Researcher: Which surface does this 64-residue minibinder cover on its target, a DUF6362 domain-containing protein from Alphaproteobacteria?

The target is: MADEWTRAMVADRLDLAADVMRSMPPVRPRGYVSAWPEYVSTFADQVEQEPRMKKPLPSPRMITQADEAMLWLRWVDKDIGEILWARANRDAWKKISWHHGISRSAANRRHEYGLAVIVWKLNGRTVPRKRSMEYVIEQTV

The starting binder is: MTLEEYRELLKSAQATEKQRMKNLFDAIFDGEPDAVVRRNFAKTLAIIDTVKALKIIVAALEDS

Predicted complex (target, then binder):
């Protein structure tokens, strides 16, 4: 059985899920408003693309991948899942460590462990109950 | 609709977004079936899109 999933690939899919949920940032055109929903239609037709202010809508494939990544969070303990999600949303390690009441190095280790647990599960392996976080991490790429 | 009316719609949609986000993560960490999690994910995406549209409208009206 080949180990096809890596910690980086899992992190990328969680980042994708967070991006899908954030969707497009607000666009600030010089548009004018008449009435909803007529305004929304006209506004969309008149909006110019601006760098970093507008992203395309998520594709059906991206939504499917995001949906799958959300289900992966069930495989880790809640505290670890919250750390994974916070990093997918690009929260700073300082914020994460303060919120969870742990050191930055402990938050980093829990993040790596969470990714590793998901990798084990995706590669069809059972996470051992008798082994350290470091062992679980080291058995993944 | 007036700017104030759009602001109220936005406020209501943002409250719904917060509640749906909570429901989604509760379903995930409480071990609910896949179908329940997927349904909550879809509902959360839908309200996020609505909030985004309302933010665009409110921002445009504030600039006019």
């Amino acid at each position: 059985m080949a180990d096809e999933w890596t910690r980086a690939m899992v992190a990328d899919r969680l980042d994708l899920a967070a991006d899908v949920m954030r969707s497009m940032p607000p666009v600030r055109p010089r548009g004018y408003v008449s009435a909803w929903p007529e305004y929304v239609s006209t506004f969309a037709d008149q909006v110019e693309q601006e760098p970093r202010m507008k992203k395309p809508l998520p594709s059906p494939r991206m939504i499917t991948q995001a949906d799958e990544a959300m289900l992966w969070l069930r495989w880790v303990d809640k505290d670890i899942g919250e750390i994974l999600w916070a990093r997918a949303n690009r929260d700073a390690w300082k914020k994460i460590s303060w919120h969870h009441g742990i050191s930055r190095s402990a938050a980093n280790r829990r993040h790596e462990y969470g990714l590793a647990v998901i990798v084990w599960k995706l590669n069809g392996r059972t996470v051992p109950r008798k082994r350290s976080m470091e062992y679980v991490i080291e058995q993944t790429v | 609709m007036t700017l104030e009316e759009y602001r109220e719609l936005l406020k209501s949609a943002q409250a719904t977004e917060k509640q749906r986000m909570k429901n989604l993560f509760d379903a995930i960490f409480d071990g609910e079936p896949d179908a329940v999690v997927r349904r909550n994910f879809a509902k959360t995406l839908a309200i996020i899109d609505t909030v985004k549209a309302l933010k665009i409208i409110v921002a445009a009206l504030e600039d006019s």

Modeller: Its two helices lie across a mostly helical surface, where the target's nonpolar M21, M70, L71, L73 and W85 sit alongside charged D67 and R74. All structures here are computed, and each shift in binding reflects how a prediction model rates that mutant's interface, with nothing measured. Every mutant is built on and compared with the incumbent, the best design so far.

Researcher: What does F29I do in the binder's first helix?

Modeller: It is predicted to diminish binding sharply. F29 rests against the target's L73, K78 and G81, whereas the mutant cannot be placed reliably. Glycine leaves room on a helix surface, which a flat ring probably covers better than a shorter, branched isoleucine.

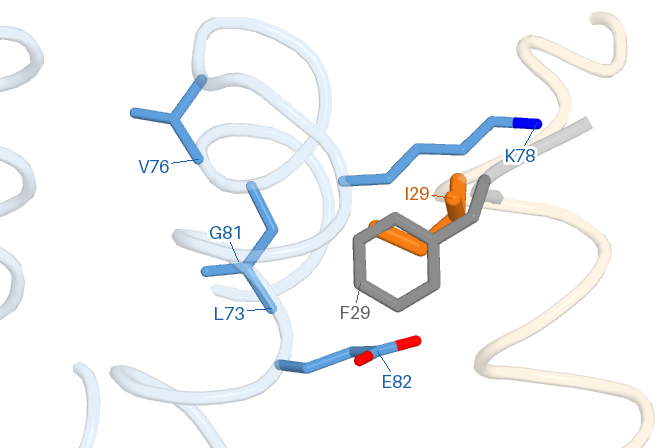
F29I is shown with the old side chain in gray, the new one in orange, and target L73, K78 and G81 in blue. Dashes in these pictures mark polar contacts in a single prediction; the text goes by what most predictions agree on, which may be fewer bonds.

Researcher: And F25I with I57L, one change in each helix?

Modeller: That mutant is expected to be a much weaker binder. In the incumbent, F25 meets target M70 and W85, and I57 meets target V40; afterward the pose is uncertain. Losing a ring beside methionine and tryptophan could be costly, but neither change is isolated.

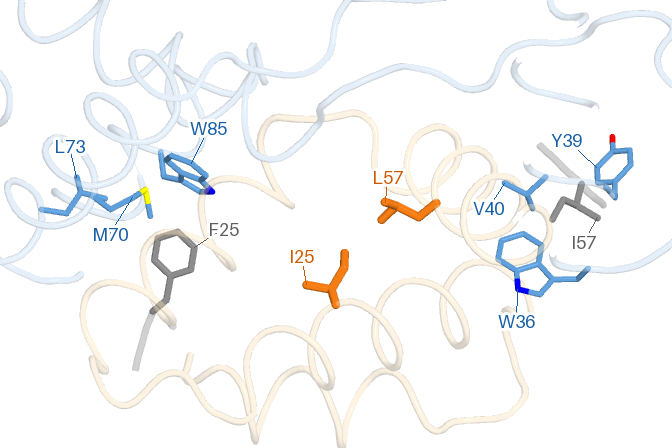
F25I and I57L are overlaid on the incumbent's pose, with target V40, M70 and W85.

Researcher: How about F29T?

Modeller: It is predicted to diminish binding greatly, leaving no dependable pose. Threonine is small and partly polar, so it presumably cannot span target L73, K78 and G81 as the ring does.

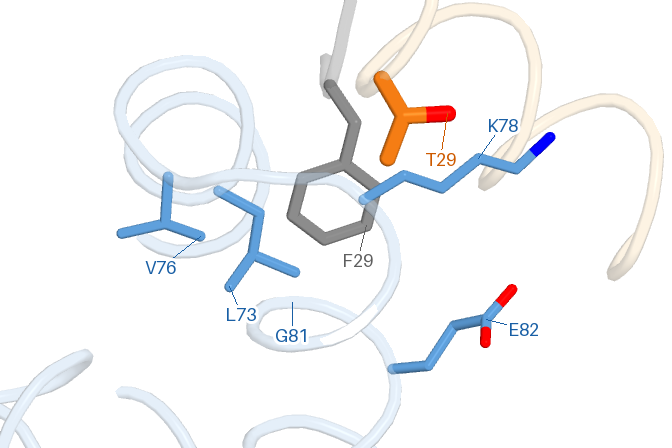
F29T appears beside target L73, K78 and G81.

Researcher: What about V37A, in the second helix?

Modeller: A weaker binder is expected. Valine leans on target L71, while alanine only grazes it, and the binder shifts. The two lost methyl groups seem to supply useful nonpolar contact.

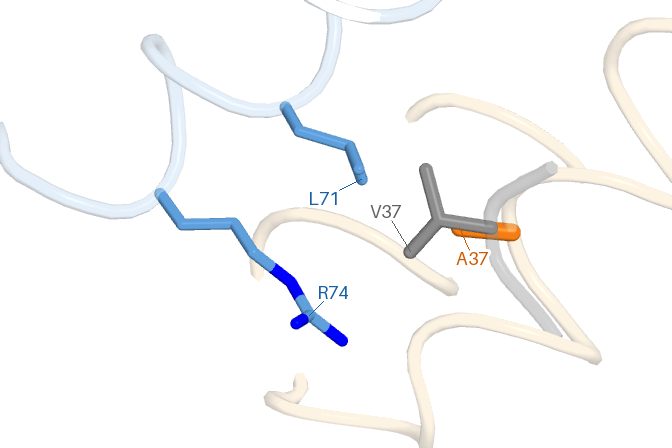
V37A is drawn with target L71 and R74.

Researcher: How does L24F fare in the first helix?

Modeller: It is expected to be a far weaker binder. L24 only brushes target M21 and M70, yet phenylalanine there leaves the binder without a clear placement. Light contact need not mean spare room, and the ring may crowd its neighbours.

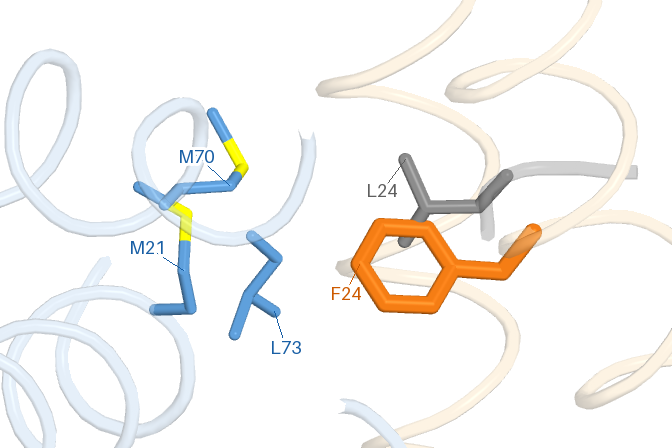
L24F is shown near target M21, M70 and L73.

Researcher: And R38Y, in the second helix?

Modeller: This change is predicted to diminish binding. Arginine forms a salt bridge with target D67. Tyrosine still touches D67 and reaches target L71, and binder L9 picks up target W36, but those gains apparently do not repay the lost charge pairing.

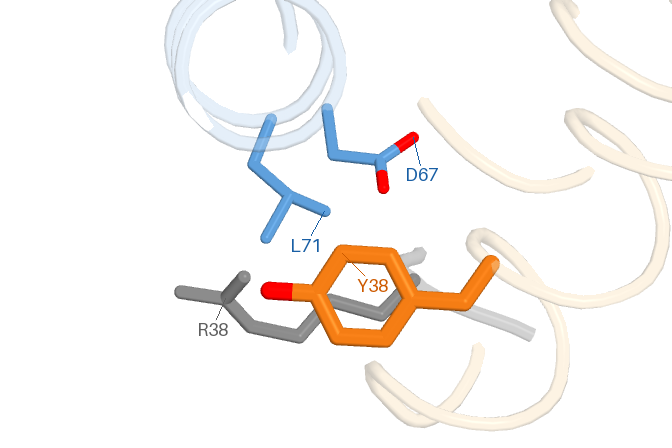
R38Y appears with target D67 and L71.

Researcher: What happens with F25Y and I56F together?

Modeller: The pair is predicted to diminish binding steeply. F25 normally lies against target M70 and W85, and I56, late in the second helix, skims target P26; the mutant's contacts are unresolved. A hydroxyl in a nonpolar patch or extra bulk at position 56 could be responsible.

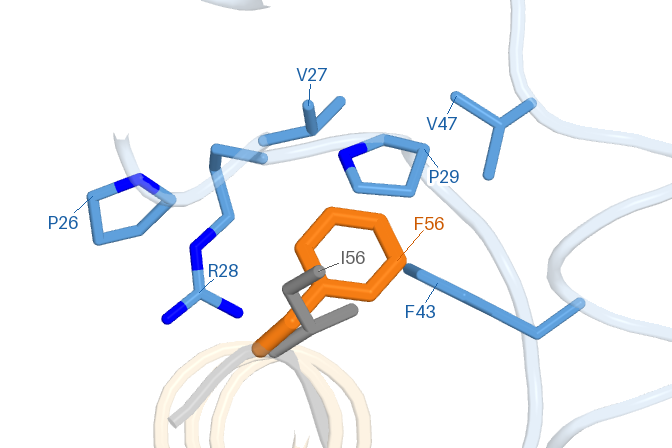
I56F is overlaid on the incumbent's pose, near target P26, P29 and F43.

Researcher: What of I28F, in the first helix?

Modeller: Expect a much weaker binder. I28 nestles among target M70, L73 and R74, and no trustworthy arrangement emerges with phenylalanine. The space likely suits a compact aliphatic group better than a rigid ring.

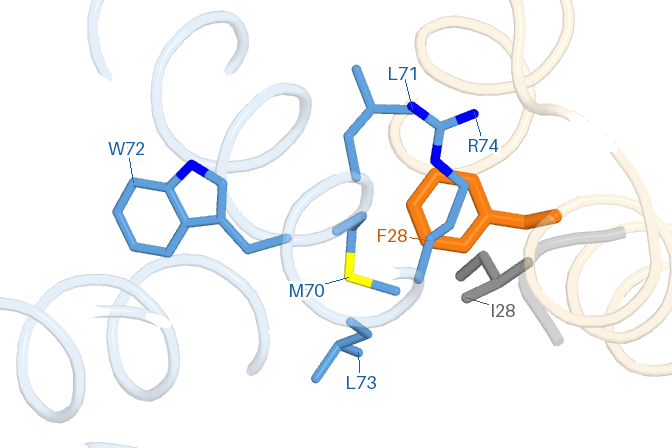
I28F is laid onto the incumbent's pose, with target M70, L73 and R74.

Researcher: How does F29Q compare?

Modeller: It is predicted to diminish binding severely, and the placement becomes doubtful. Glutamine has reach, but its polar amide is probably a poor substitute for a ring against target L73, G81 and the hydrocarbon stem of K78.

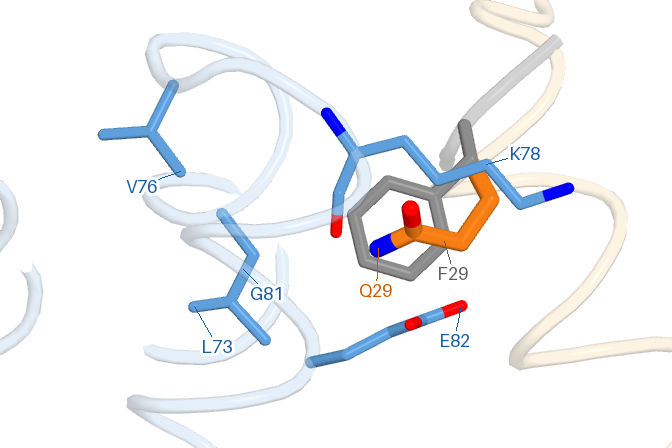
F29Q is drawn among target L73, K78, G81 and E82.

Researcher: And F25Y combined with D34Y?

Modeller: This mutant is expected to be a far weaker binder, with no reliable pose. D34, early in the second helix, touches target L71 and forms a salt bridge with target R74, which tyrosine cannot reproduce. F25Y also alters the ring facing target M70 and W85, so the blame cannot be divided.

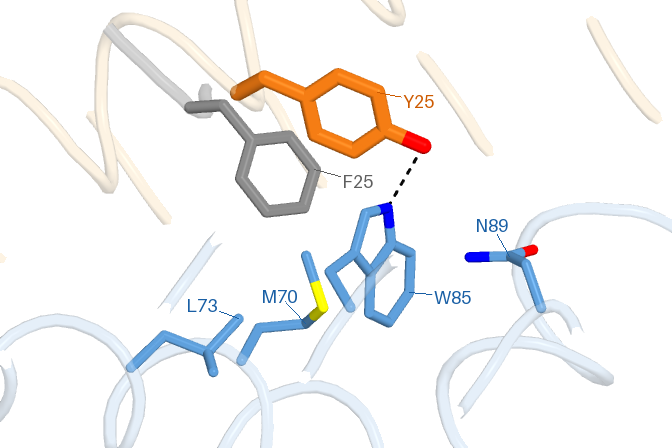
F25Y is shown with target M70, L73, W85 and N89.

Researcher: What does F29R give?

Modeller: A much weaker binder is expected, and its position on the target is unclear. Although target E82 is nearby, arginine would also bring positive charge toward target K78. Isoleucine, threonine, glutamine and arginine all fall far short here, suggesting that the ring itself matters.

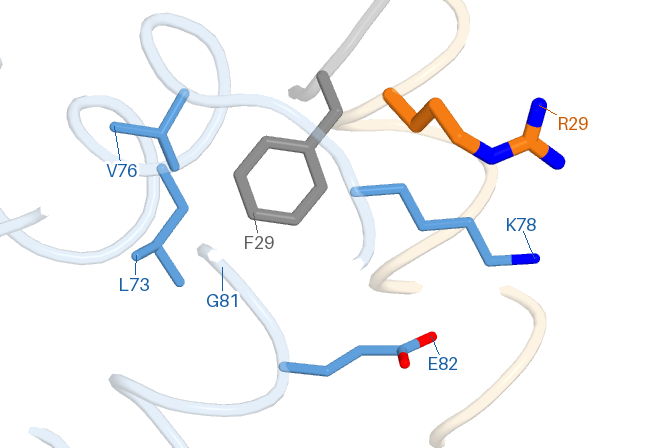
F29R appears near target L73, K78 and E82.

Researcher: How about I57M, late in the second helix?

Modeller: Predicted binding is essentially unchanged, so the incumbent stays. Isoleucine touches target V40, whereas methionine finds no lasting partner. The binder shifts and its K52 meets target R22, perhaps offsetting the loss.

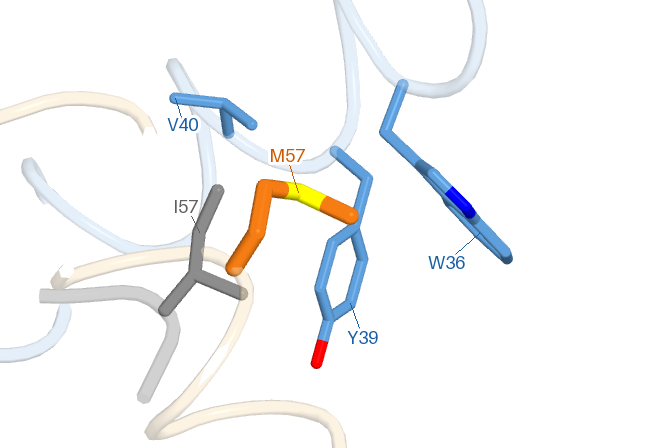
I57M is drawn with target W36, Y39 and V40.

Researcher: And nearby A59W?

Modeller: It is expected to bind about equally well, and is not kept. Alanine has no consistent contact, while tryptophan reaches target F43 in a shifted pose. An added aromatic contact does not necessarily improve an interface.

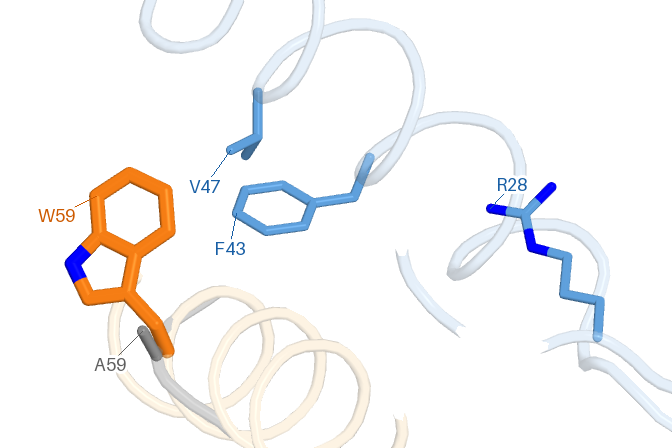
A59W is shown beside target R28, F43 and V47.

Researcher: What does D63N do, near the binder's C-terminus?

Modeller: It is predicted to boost binding greatly, and this mutant becomes the incumbent. Neither aspartate nor asparagine holds a contact with the target; the pose moves, and binder T44 leaves target M21. The contacts do not explain the gain. Removing a negative charge near a helix's C-terminal end may stabilize it, but that is conjecture.

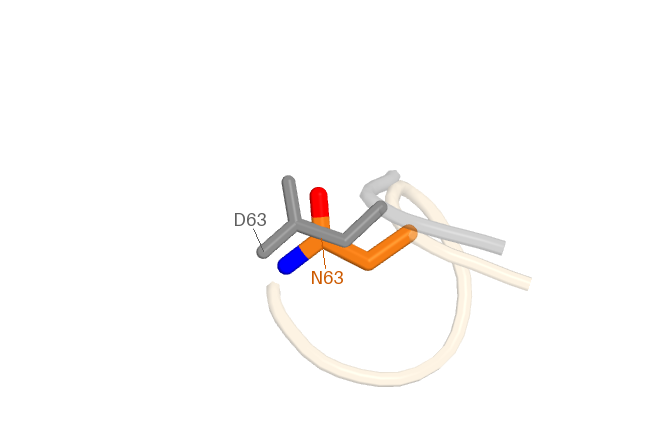
D63N is shown with the old binder laid onto the new pose, and no target residue close enough to draw.

Researcher: With N63 in place, what about L9A and D49S?

Modeller: The mutant is expected to be a stronger binder, so both changes carry forward. Neither old residue engages the target steadily. Now A9, in the first helix, touches target Y32. S49, in the second, hydrogen-bonds to the backbone of target P25 and lies against target V27, sharing a backbone-to-backbone hydrogen bond with it. As the pose shifts, binder M1 and Y6 reach target V33, and binder A13 meets Y32. Smaller side chains may let this target loop approach, though neither change can be credited alone.

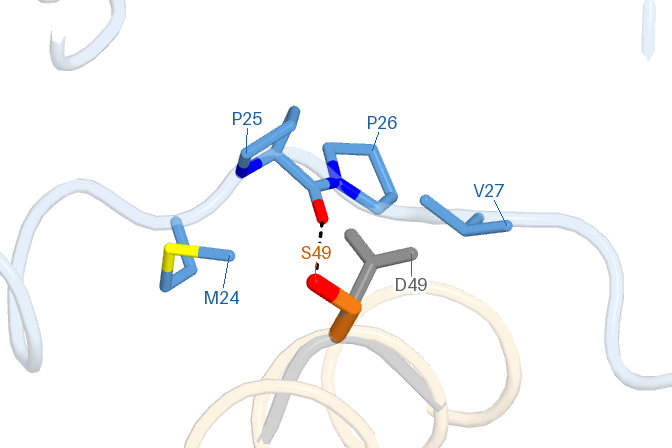
D49S is shown with the old binder laid onto the new pose, beside target M24, P25, P26 and V27.

Researcher: What follows from S49Y on that incumbent?

Modeller: It is predicted to diminish binding, so serine stays. Tyrosine trades the hydrogen bonds for contacts with target S23, L57 and P58. The binder moves and its L45 gains target I63, but its M1, Y6 and A13 lose the loop. The large ring plausibly prevents a close fit there.

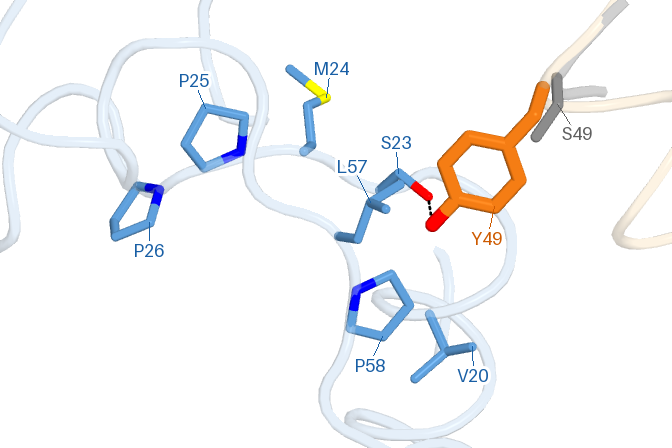
S49Y appears with target S23, P25, L57 and P58.

Researcher: And A53S with L54K, in the second helix?

Modeller: Together they are expected to make a much weaker binder. A53 sits against target P26 and W36, and L54 against target P29 and Y32; the mutant has no credible placement. Prolines and aromatic rings probably prefer nonpolar partners to a hydroxyl or a charge, although either change might dominate.

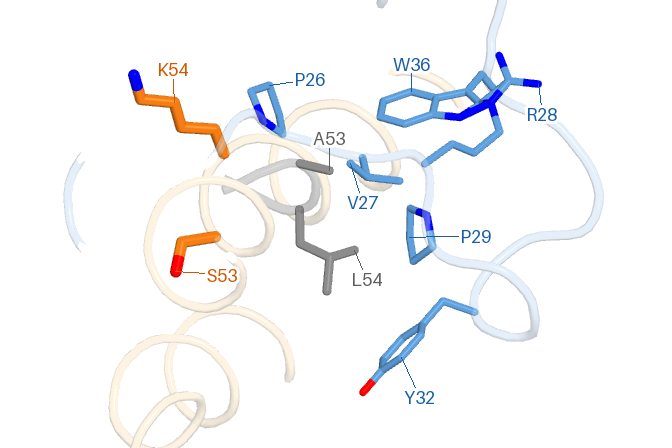
A53S and L54K are overlaid on the incumbent's pose, with target P26, P29, Y32 and W36.

Researcher: Which design ranks highest overall?

Modeller: The one carrying L9A, D49S and D63N, which is expected to be a far stronger binder than the start and has a confidently modelled interface.

Its sequence is: MTLEEYREALKSAQATEKQRMKNLFDAIFDGEPDAVVRRNFAKTLAIISTVKALKIIVAALENS

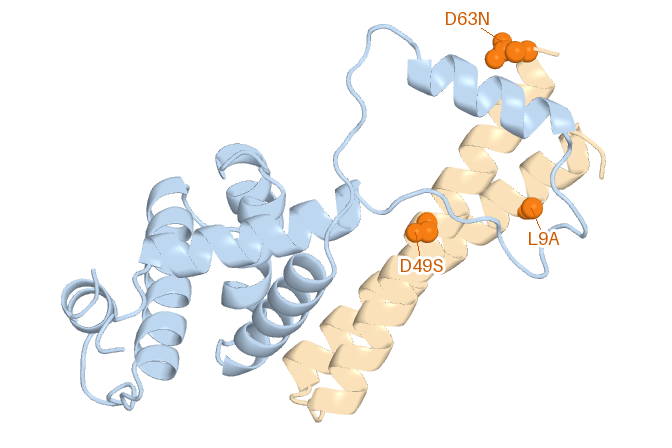
The whole complex shows the target in pale blue and the binder in pale orange, with the side chains from L9A, D49S and D63N as orange spheres.

Researcher: What does this target want from a binder?

Modeller: The predictions favor a closely fitted nonpolar core on the target's helices: phenylalanine at binder position 29, aliphatic L24 and I28 rather than rings, and valine rather than alanine at 37. F25 seems worth keeping, though it only changes alongside other residues. Binder M21, F41, L45 and I48 gather around target M21, but their alternatives are untested. Beside that core, the models favor complementary charges, with binder R38 facing target D67 and, less certainly, binder D34 facing target R74.

Along the target's proline-rich loop, they favor the binder's small A9 and S49 as a pair, with nonpolar A53 and L54. Asparagine is preferred to aspartate at 63, despite making no steady contact. They argue against removing the ring at 29, adding bulk at 24, 28 or 49, giving up the salt bridges, or making 53 and 54 polar together.